Binder design against a DUF5615 family PIN-like protein

The binder covers a broad surface of the DUF5615 family PIN-like protein from a Dehalococcoidia bacterium, made up of strands and their neighboring helices and loops, with hydrophobic patches set among charged side chains. All structures and outcomes here are computed predictions, and none has been measured.

Target sequence: MRRGLAGALQAVDLDCVTAVEAENLGRSDAEQLTYASATGCVMYTQNVRDFRILHQDWAASGRQHAGIVALGDQRASIGVQVRALQRLVEMEEEIGFANRFFYLQNYRD

Starting design, an 86-residue minibinder: SIYLRRKGRGSLASAGSSGDENAAALLKALKRFLSFLKKNPEQREIHARIAAIYKEVRKKGFSREDLRAIARRIDDAINEYWEKRQ

The predicted pose of the binder on its target:
């Protein structure tokens, strides 16, 4: 995770917890997604392929999660990421994020 | 990995409002999303698929379950687009 992203998210009314801060290092992708779901958090990940597969597997087995946002363009600046995340939340929060997989690129300017 | 939530202890919670209010919110969000995508020619295929779904939603009253199913159809269209670009 890039430093400074957490701080920039705080400035725009989004809170975040890293896997390090949650003491979730070394956990599988499924365990991390389980933790996010249990704490009411949306997963934000750079591991696009792994979480896409995990999402598909959980959808096929009826297992629930609180939502996944994938950063496909890892060269995107912190400012671009924050603006895209704000737009994603604004557009989608009324329906909710549960059991959905989002590509952040679709919420960029 | 990062776990996102809103400040103030709430999850990034959906509204707990009635189905009618949720349907109106979905239509508003879809219209804004379609306008955003229309400006990007590389995303024309996704735009066409989402516009079709939007028209379907406009014609019908929808339960919350229906809205989630529609959101999944939109998610699937977007995900398919990204897979084709790999």
């Amino acid at each position: 995770m890039r430093r400074g992203l957490a701080g920039a998210l705080q400035a725009v009314d989004l809170d975040c917890v890293t896997a390090v801060e949650a003491e979730n290092l070394g956990r599988s992708d499924a365990e991390q997604l389980t933790y996010a779901s249990a704490t009411g958090c949306v997963m934000y990940t750079q591991n696009v392929r792994d979480f896409r597969i995990l999402h598909q597997d959980w959808a096929a087995s009826g297992r629930q999660h609180a939502g996944i946002v994938a950063l496909g363009d890892q060269r995107a600046s912190i400012g671009v990421q924050v603006r895209a995340l704000q737009r994603l939340v604004e557009m989608e929060e009324e329906i909710g994020f549960a059991n959905r997989f989002f590509y952040l690129q679709n919420y960029r300017d | 990995s990062i776990y996102l939530r809103r400040k103030g202890r709430g999850s990034l919670a959906s509204a707990g409002s009635s189905g009618d209010e949720n349907a109106a919110a979905l239509l508003k969000a879809l219209k804004r999303f379609l306008s955003f995508l229309k400006k990007n020619p590389e995303q024309r295929e996704i735009h066409a698929r989402i516009a079709a779904i939007y028209k379907e939603v406009r014609k019908k009253g929808f339960s919350r379950e229906d809205l989630r199913a529609i959101a999944r159809r939109i998610d699937d269209a977007i995900n398919e687009y990204w897979e084709k670009r790999q």

The binder's first strand pairs with the target backbone at D15, V17, V42 and Y44. A long loop leads to its first helix, which lies against target M91, I95 and Y107, while its third helix meets target R52, R100 and Y103. Mutations are always in the binder, and each trial is made on, and compared with, the best design so far, called the template.

Trial 1 combines R5->M, S14->Y, A15->Y and F36->N. R5 forms a salt bridge with target D15, S14 and A15 graze target E93 and E94, and F36 rests against target R87 and N106 through D109. The mutant should bind less avidly than the template and is dropped. It cannot be placed reliably on the target, so losing the salt bridge or the aromatic packing is only a possible cause.

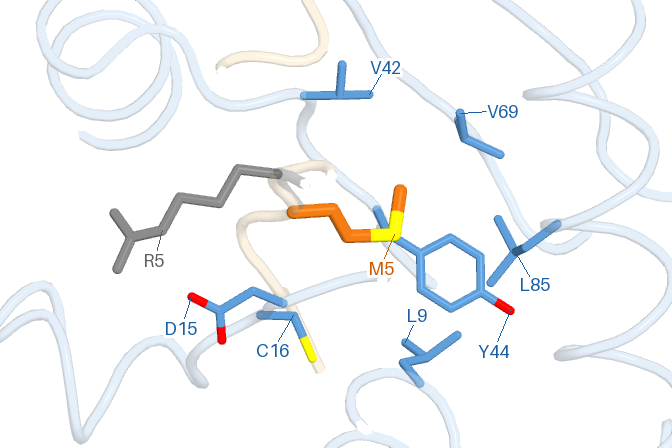
R5->M among target residues including D15, C16 and V42, with the old side chain gray, the new one orange and the target's residues blue. Only one of the repeated predictions is pictured each time, with dashes for its possible hydrogen bonds; a bond that most other predictions lack is treated as absent in the text.

Trial 2 makes A71->H in the third helix, where alanine just brushes target I95 and R100. Against the template, it likely loses on binding. No dependable complex emerges, but the ring may be too bulky for this spot.

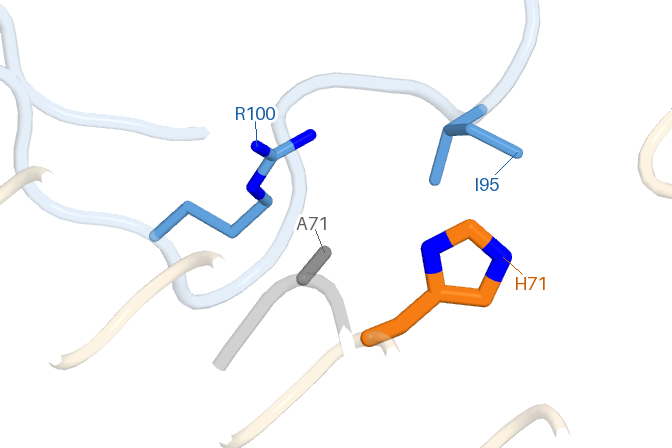
A71->H laid onto the earlier design's pose, beside target I95 and R100.

Trial 3 pairs I2->L with R72->N. In the strand, I2 nestles against target C16 and Y44, while R72 in the third helix scarcely reaches target A59. The predicted effect on binding is a reduction. The binding mode is uncertain. Isoleucine's beta branching may suit the strand better, but the mutations are not separated.

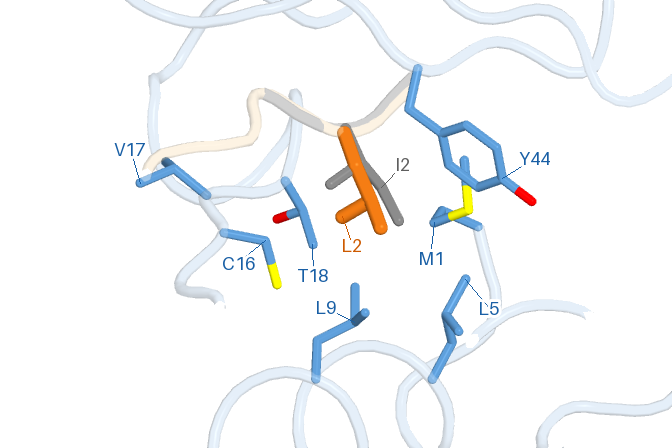
I2->L near target L5, L9, C16 and Y44.

Trial 4 makes G8->S in the loop and E83->D in the third helix. G8 has no lasting contact, and E83 forms a salt bridge with target R52. The substitutions enhance predicted affinity, and both enter the template. S8 hydrogen-bonds to target D13 through backbone and side chain, while the shorter D83 keeps the bridge and adds a hydrogen bond to target Y103. Either site's new polar contacts could explain the gain.

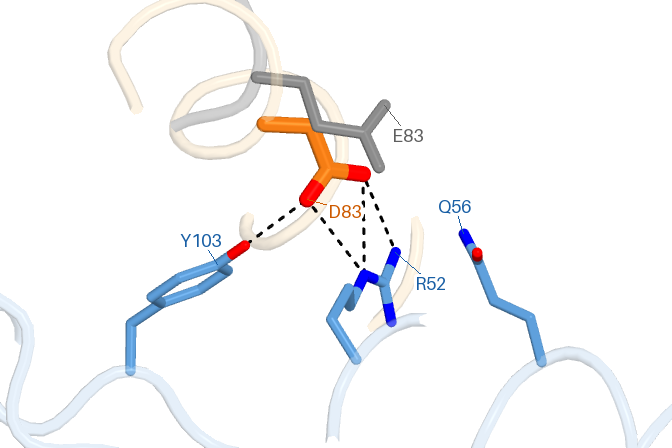
E83->D with target R52, Q56 and Y103.

Trial 5 makes R6->P, replacing a strand residue that forms salt bridges with target D13 and E93. In the model the change appears neutral, and R6 stays. Proline settles against target V42, V89 and F97, while binder K7 loses its backbone bond to target D13. Hydrophobic packing may roughly repay the lost polar contacts.

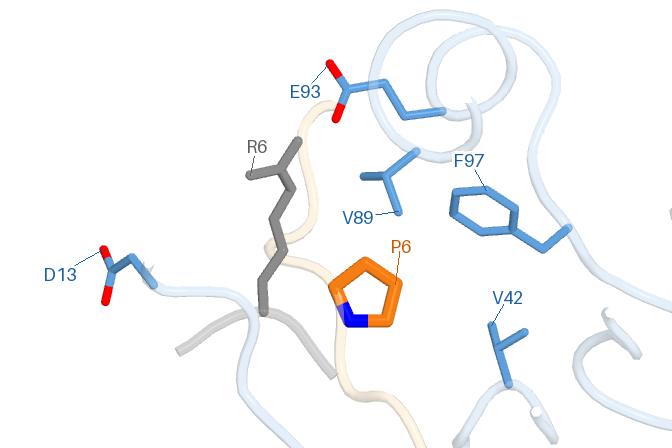
R6->P with target D13, V42, V89, E93 and F97.

Trial 6 pairs the loop mutations K7->R and N40->W. K7 lies against target D13 and bonds to its backbone, and N40 skims target R108 and D109. The variant's computed binding is about indistinguishable from the template's, so neither is kept. W40 touches target D109 and hydrogen-bonds to the backbone of target R108, but R7 finds no stable partner. Gain and loss may cancel.

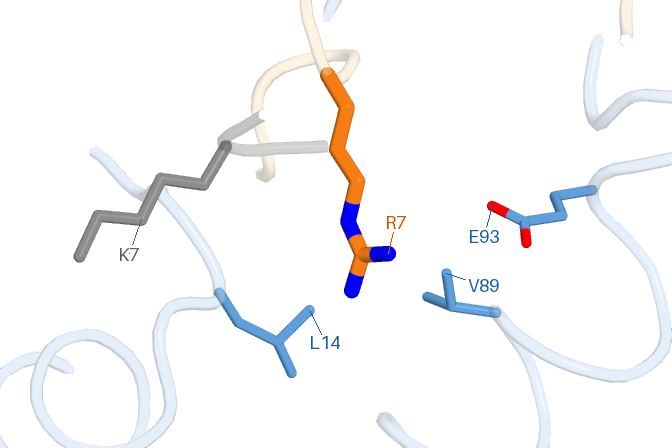
K7->R with the old binder laid onto the new pose, near target L14, V89 and E93.

Trial 7 joins K7->R, beside target D13, with D75->S in the third helix, where D75 forms a salt bridge with target R100. This mutant should bind less avidly than the template. R7 keeps the backbone bond and also reaches target Q10 and D15, whereas S75 offers target R100 only a hydrogen bond. The missing charge pair is the likelier cost.

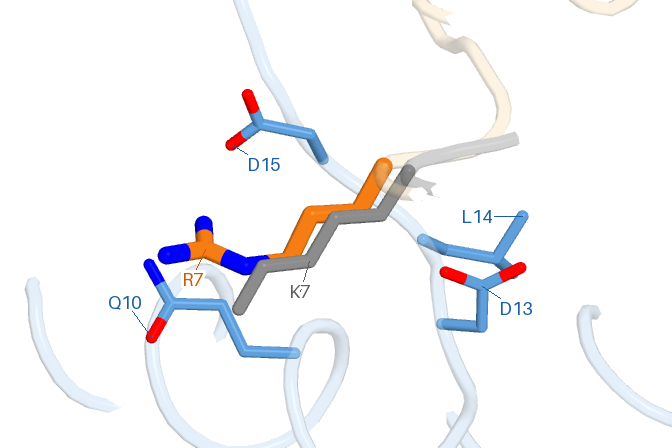
K7->R with target Q10, D13, L14 and D15.

Trial 8 combines F36->L, N40->W, A71->V and D83->Y. F36 covers target R87, M91 and N106 through R108, with N40 at that patch's edge. A71 touches target I95, and D83 holds target R52 and Y103. Against the template, the set likely loses heavily on binding. Its placement is unresolved, though a lost salt bridge, reduced aromatic packing and crowding at binder position 71 are all plausible.

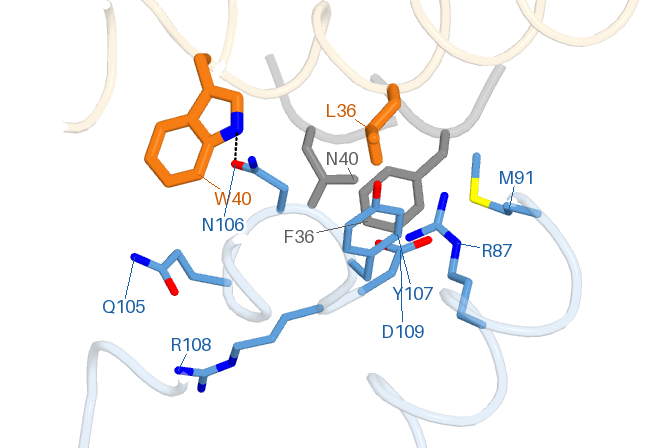
F36->L and N40->W near target R87, M91 and Q105 through D109.

Trial 9 combines K7->R, S14->Q and S17->G in the loop with N22->I in the first helix. Of the old residues only K7 has a steady partner, target D13. The predicted effect is a large improvement, and all four join the template. R7 lies along target Q10 and D13, G17 bonds backbone to backbone with target E94, and I22 meets target I95, while Q14 stays free. Glycine may let the loop approach closely as isoleucine covers a hydrophobic side chain. Earlier variants with K7->R brought no gain, which points toward these mutations without isolating either.

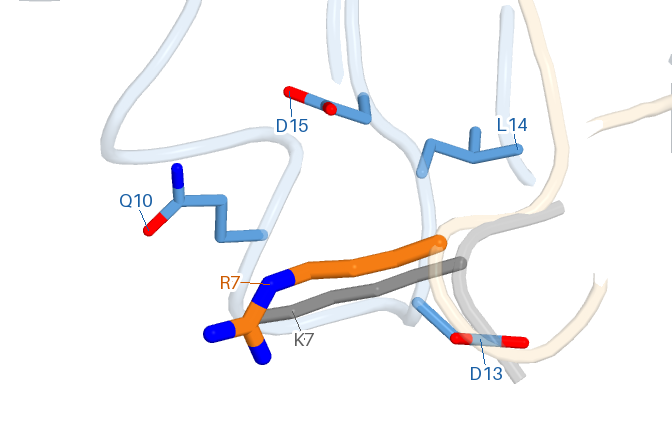
K7->R beside target Q10 and D13 through D15.

Trial 10 makes A15->G at a loop position with no persistent contact. In the model it appears to boost binding, and it is carried forward. G15 itself only grazes target E93 through G96, but binder R7 gains a salt bridge with target D15 and contact with target L14, and binder L12 reaches target V89. The loop also gives up backbone bonds to target G40, suggesting that added flexibility lets it settle differently.

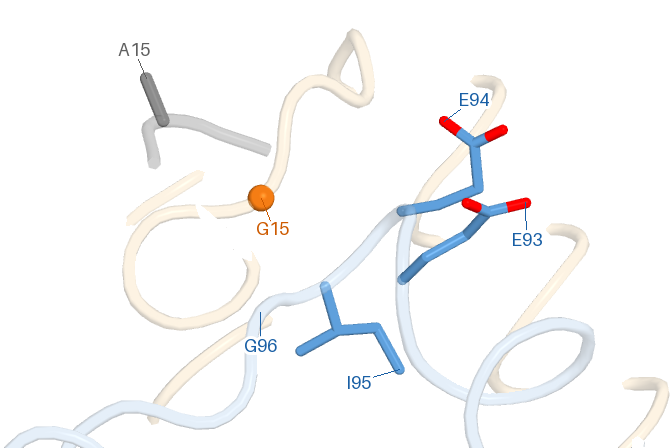
A15->G with the old binder laid onto the new pose, near target E93 through G96.

Trial 11 pairs R5->K with N79->V. R5 bonds to the backbone of target D15 and touches target C41. N79, in the third helix, sits against target R52 and Y103 and hydrogen-bonds to the backbone of target F101. The variant's computed binding is far inferior to the template's. K5 preserves the strand contacts, but V79 cannot make the side-chain hydrogen bond, and binder D83 loses target Y103. That makes N79->V the stronger suspect.

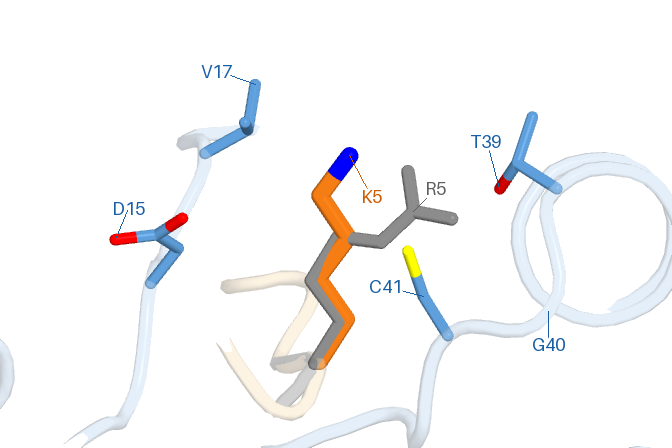
R5->K near target D15, V17 and C41.

Trial 12 makes G16->P in the loop and F33->T in the first helix. G16 is in glancing contact with target E93 and E94, as is F33 with target N106. The mutant should bind far less avidly than the template. P16 presses on target E94 and T33 has no steady partner, which hardly explains so large a loss. Proline may restrict the loop, or the fold may need phenylalanine.

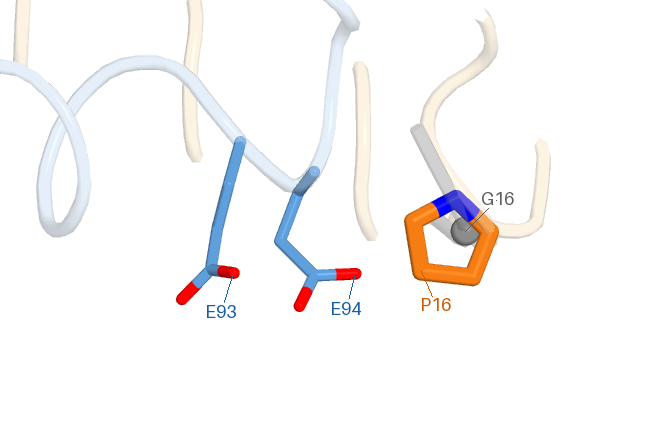
G16->P beside target E93 and E94.

Trial 13 combines S1->P and Y3->S. S1 hydrogen-bonds to target Q32, and Y3 in the strand fills a patch of target V17, A19, Y35, A36, C41 and M43. Against the template, the pair likely loses on binding. P1 touches target M43 and T45, while S3 keeps its backbone pairing but packs only against target C41. Serine is probably too small and polar to replace the ring.

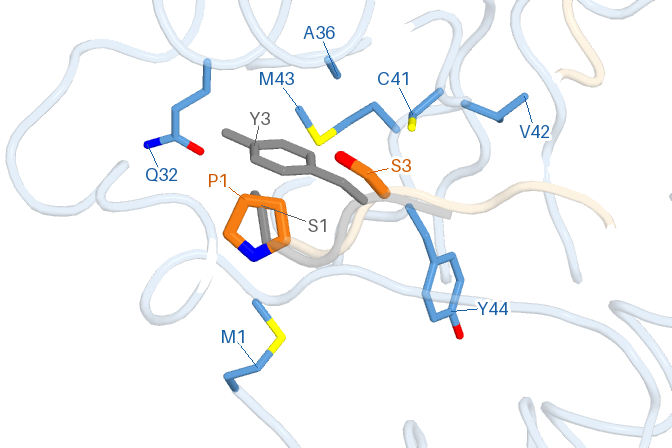
Y3->S and S1->P near target Q32, A36, C41 and M43.

Trial 14 makes D75->W and N79->D, replacing the salt-bridge partner of target R100 and the amide bonded to the backbone of target F101. The predicted effect is a large reduction in binding. No reliable arrangement is found. Chemistry suggests two costs: tryptophan cannot supply the negative charge, and a charged aspartate side chain cannot donate a hydrogen bond.

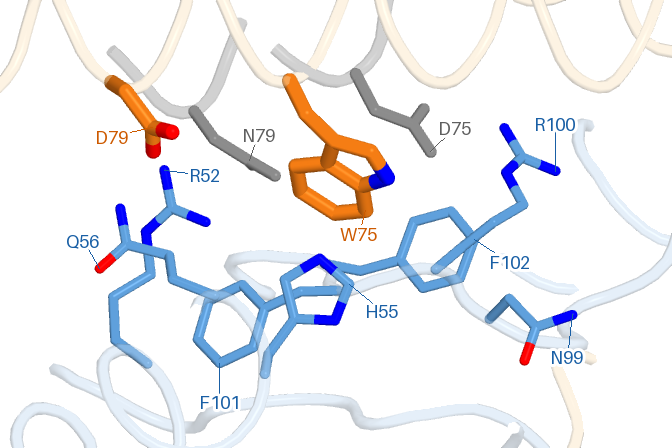
D75->W and N79->D laid onto the earlier design's pose, near target R52, R100 and F101.

Trial 15 combines R7->K, G17->R, A25->L and N79->T. R7 spans target Q10 and D13 through D15, G17 bonds to target E94, A25 in the first helix touches target I95, and N79 engages target R52, F101 and Y103. The substitutions sharply reduce predicted affinity. K7 and R17 form salt bridges with target D13 and E94 respectively, but lose their backbone bonds. L25 shifts to target M91, and T79 hardly reaches target Y103. The new charge pairs seem a poor exchange for the lost hydrogen bonds and packing.

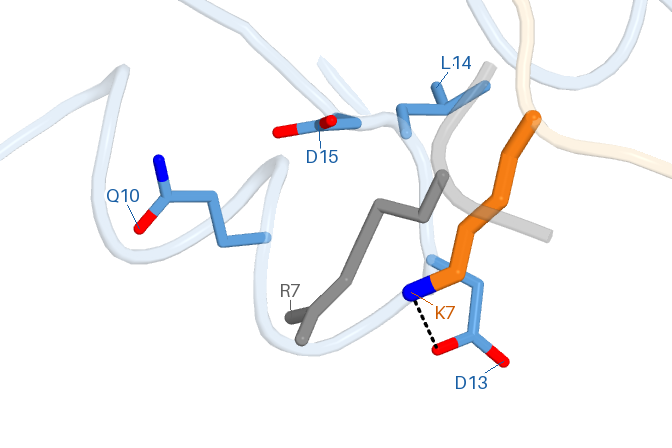
R7->K with target Q10, D13, L14 and D15.

Trial 16 pairs I22->Q with Y81->F. I22 rests on target I95, and Y81 in the third helix has no regular target contact. In the model the pair appears to compromise binding. Q22 still touches target I95 and adds a hydrogen bond to the backbone of target E94, but binder A25 slips off I95, and F81 remains unengaged. This patch probably prefers a hydrophobic partner, although an effect of F81 on the fold is possible.

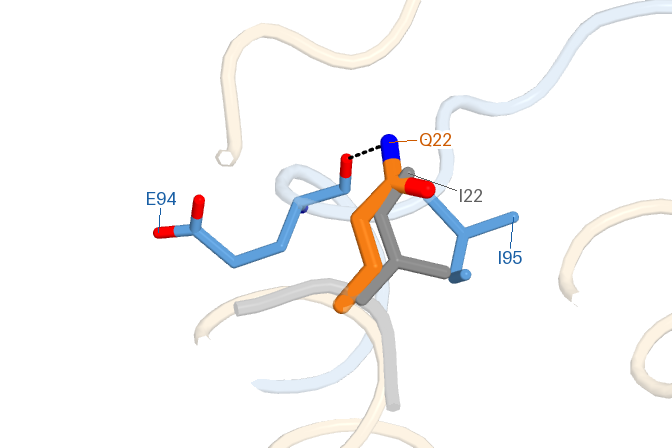
I22->Q beside target E94 and I95.

Trial 17 makes L4->F in the strand and L26->F in the first helix. L4 lies against target C16 and Y44, and L26 against target I95. Set against the template, the variant's computed binding is far inferior. F4 reaches further, to target V42, V69 and L85, and F26 stays on target I95, but binder S1 loses target Q32 and binder R7 loses target Q10 and L14. The larger rings may displace neighboring parts of the binder.

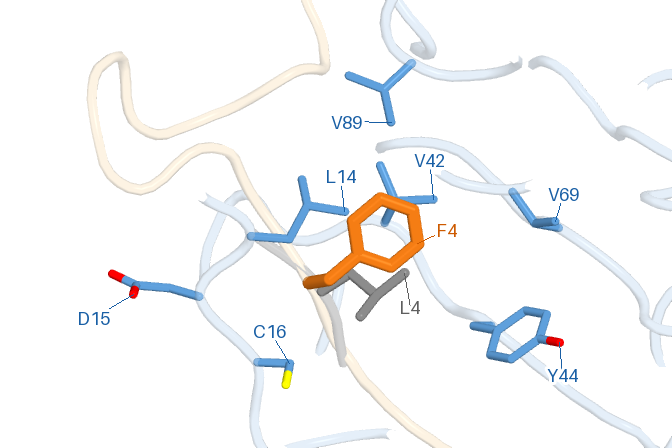
L4->F near target C16, V42, Y44 and V69.

Trial 18 pairs N79->H with E80->D. N79 contacts target R52, F101 and Y103, while E80 has no stable partner on the target. The substitutions should weaken binding greatly. H79 keeps the hydrogen bond to target F101 but leaves target R52, binder I78 and D83 lose packing, and D80 stays free. Every variant replacing N79 fares much worse, suggesting that its size and amide both matter, though none changes it alone.

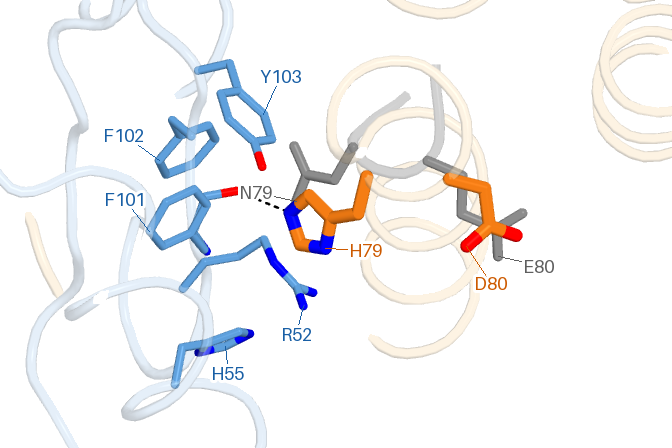
N79->H and E80->D near target R52, F101 and Y103.

The best design is the template from trial 10, carrying K7->R, G8->S, S14->Q, A15->G, S17->G, N22->I and E83->D. It is predicted to bind far better than the start, with a confidently modelled interface.

Final sequence: SIYLRRRSRGSLAQGGGSGDEIAAALLKALKRFLSFLKKNPEQREIHARIAAIYKEVRKKGFSREDLRAIARRIDDAINEYWDKRQ

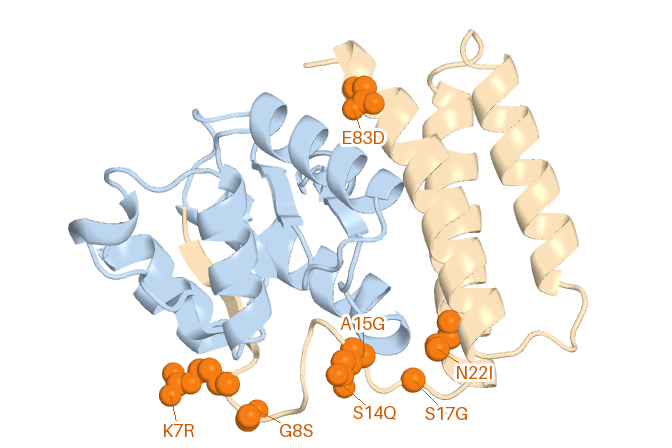
The whole final complex, with the target pale blue, the binder pale orange and side chains that differ from the start as orange spheres.

The predictions favor a binder strand that pairs with the target backbone and presents I2, Y3 and L4 to the hydrophobic surface around target C16, V17, M43 and Y44. In the binder loop, they favor R7 and S8 beside target D13 and D15, and glycine at positions 15 and 17 near target E94. Target I95 suits compact aliphatic partners such as binder I22, A25 and L26. In the third helix, the preferred residues are D75 for target R100, N79 for the target F101 backbone, and D83 for target R52 and Y103.

They disfavor removing those acids or that amide, shrinking binder Y3, adding bulk at binder positions 4, 25, 26 or 71, and replacing the loop glycines. Most of these preferences are inferred from combined mutations, with only the gain from A15->G and the loss from A71->H isolated.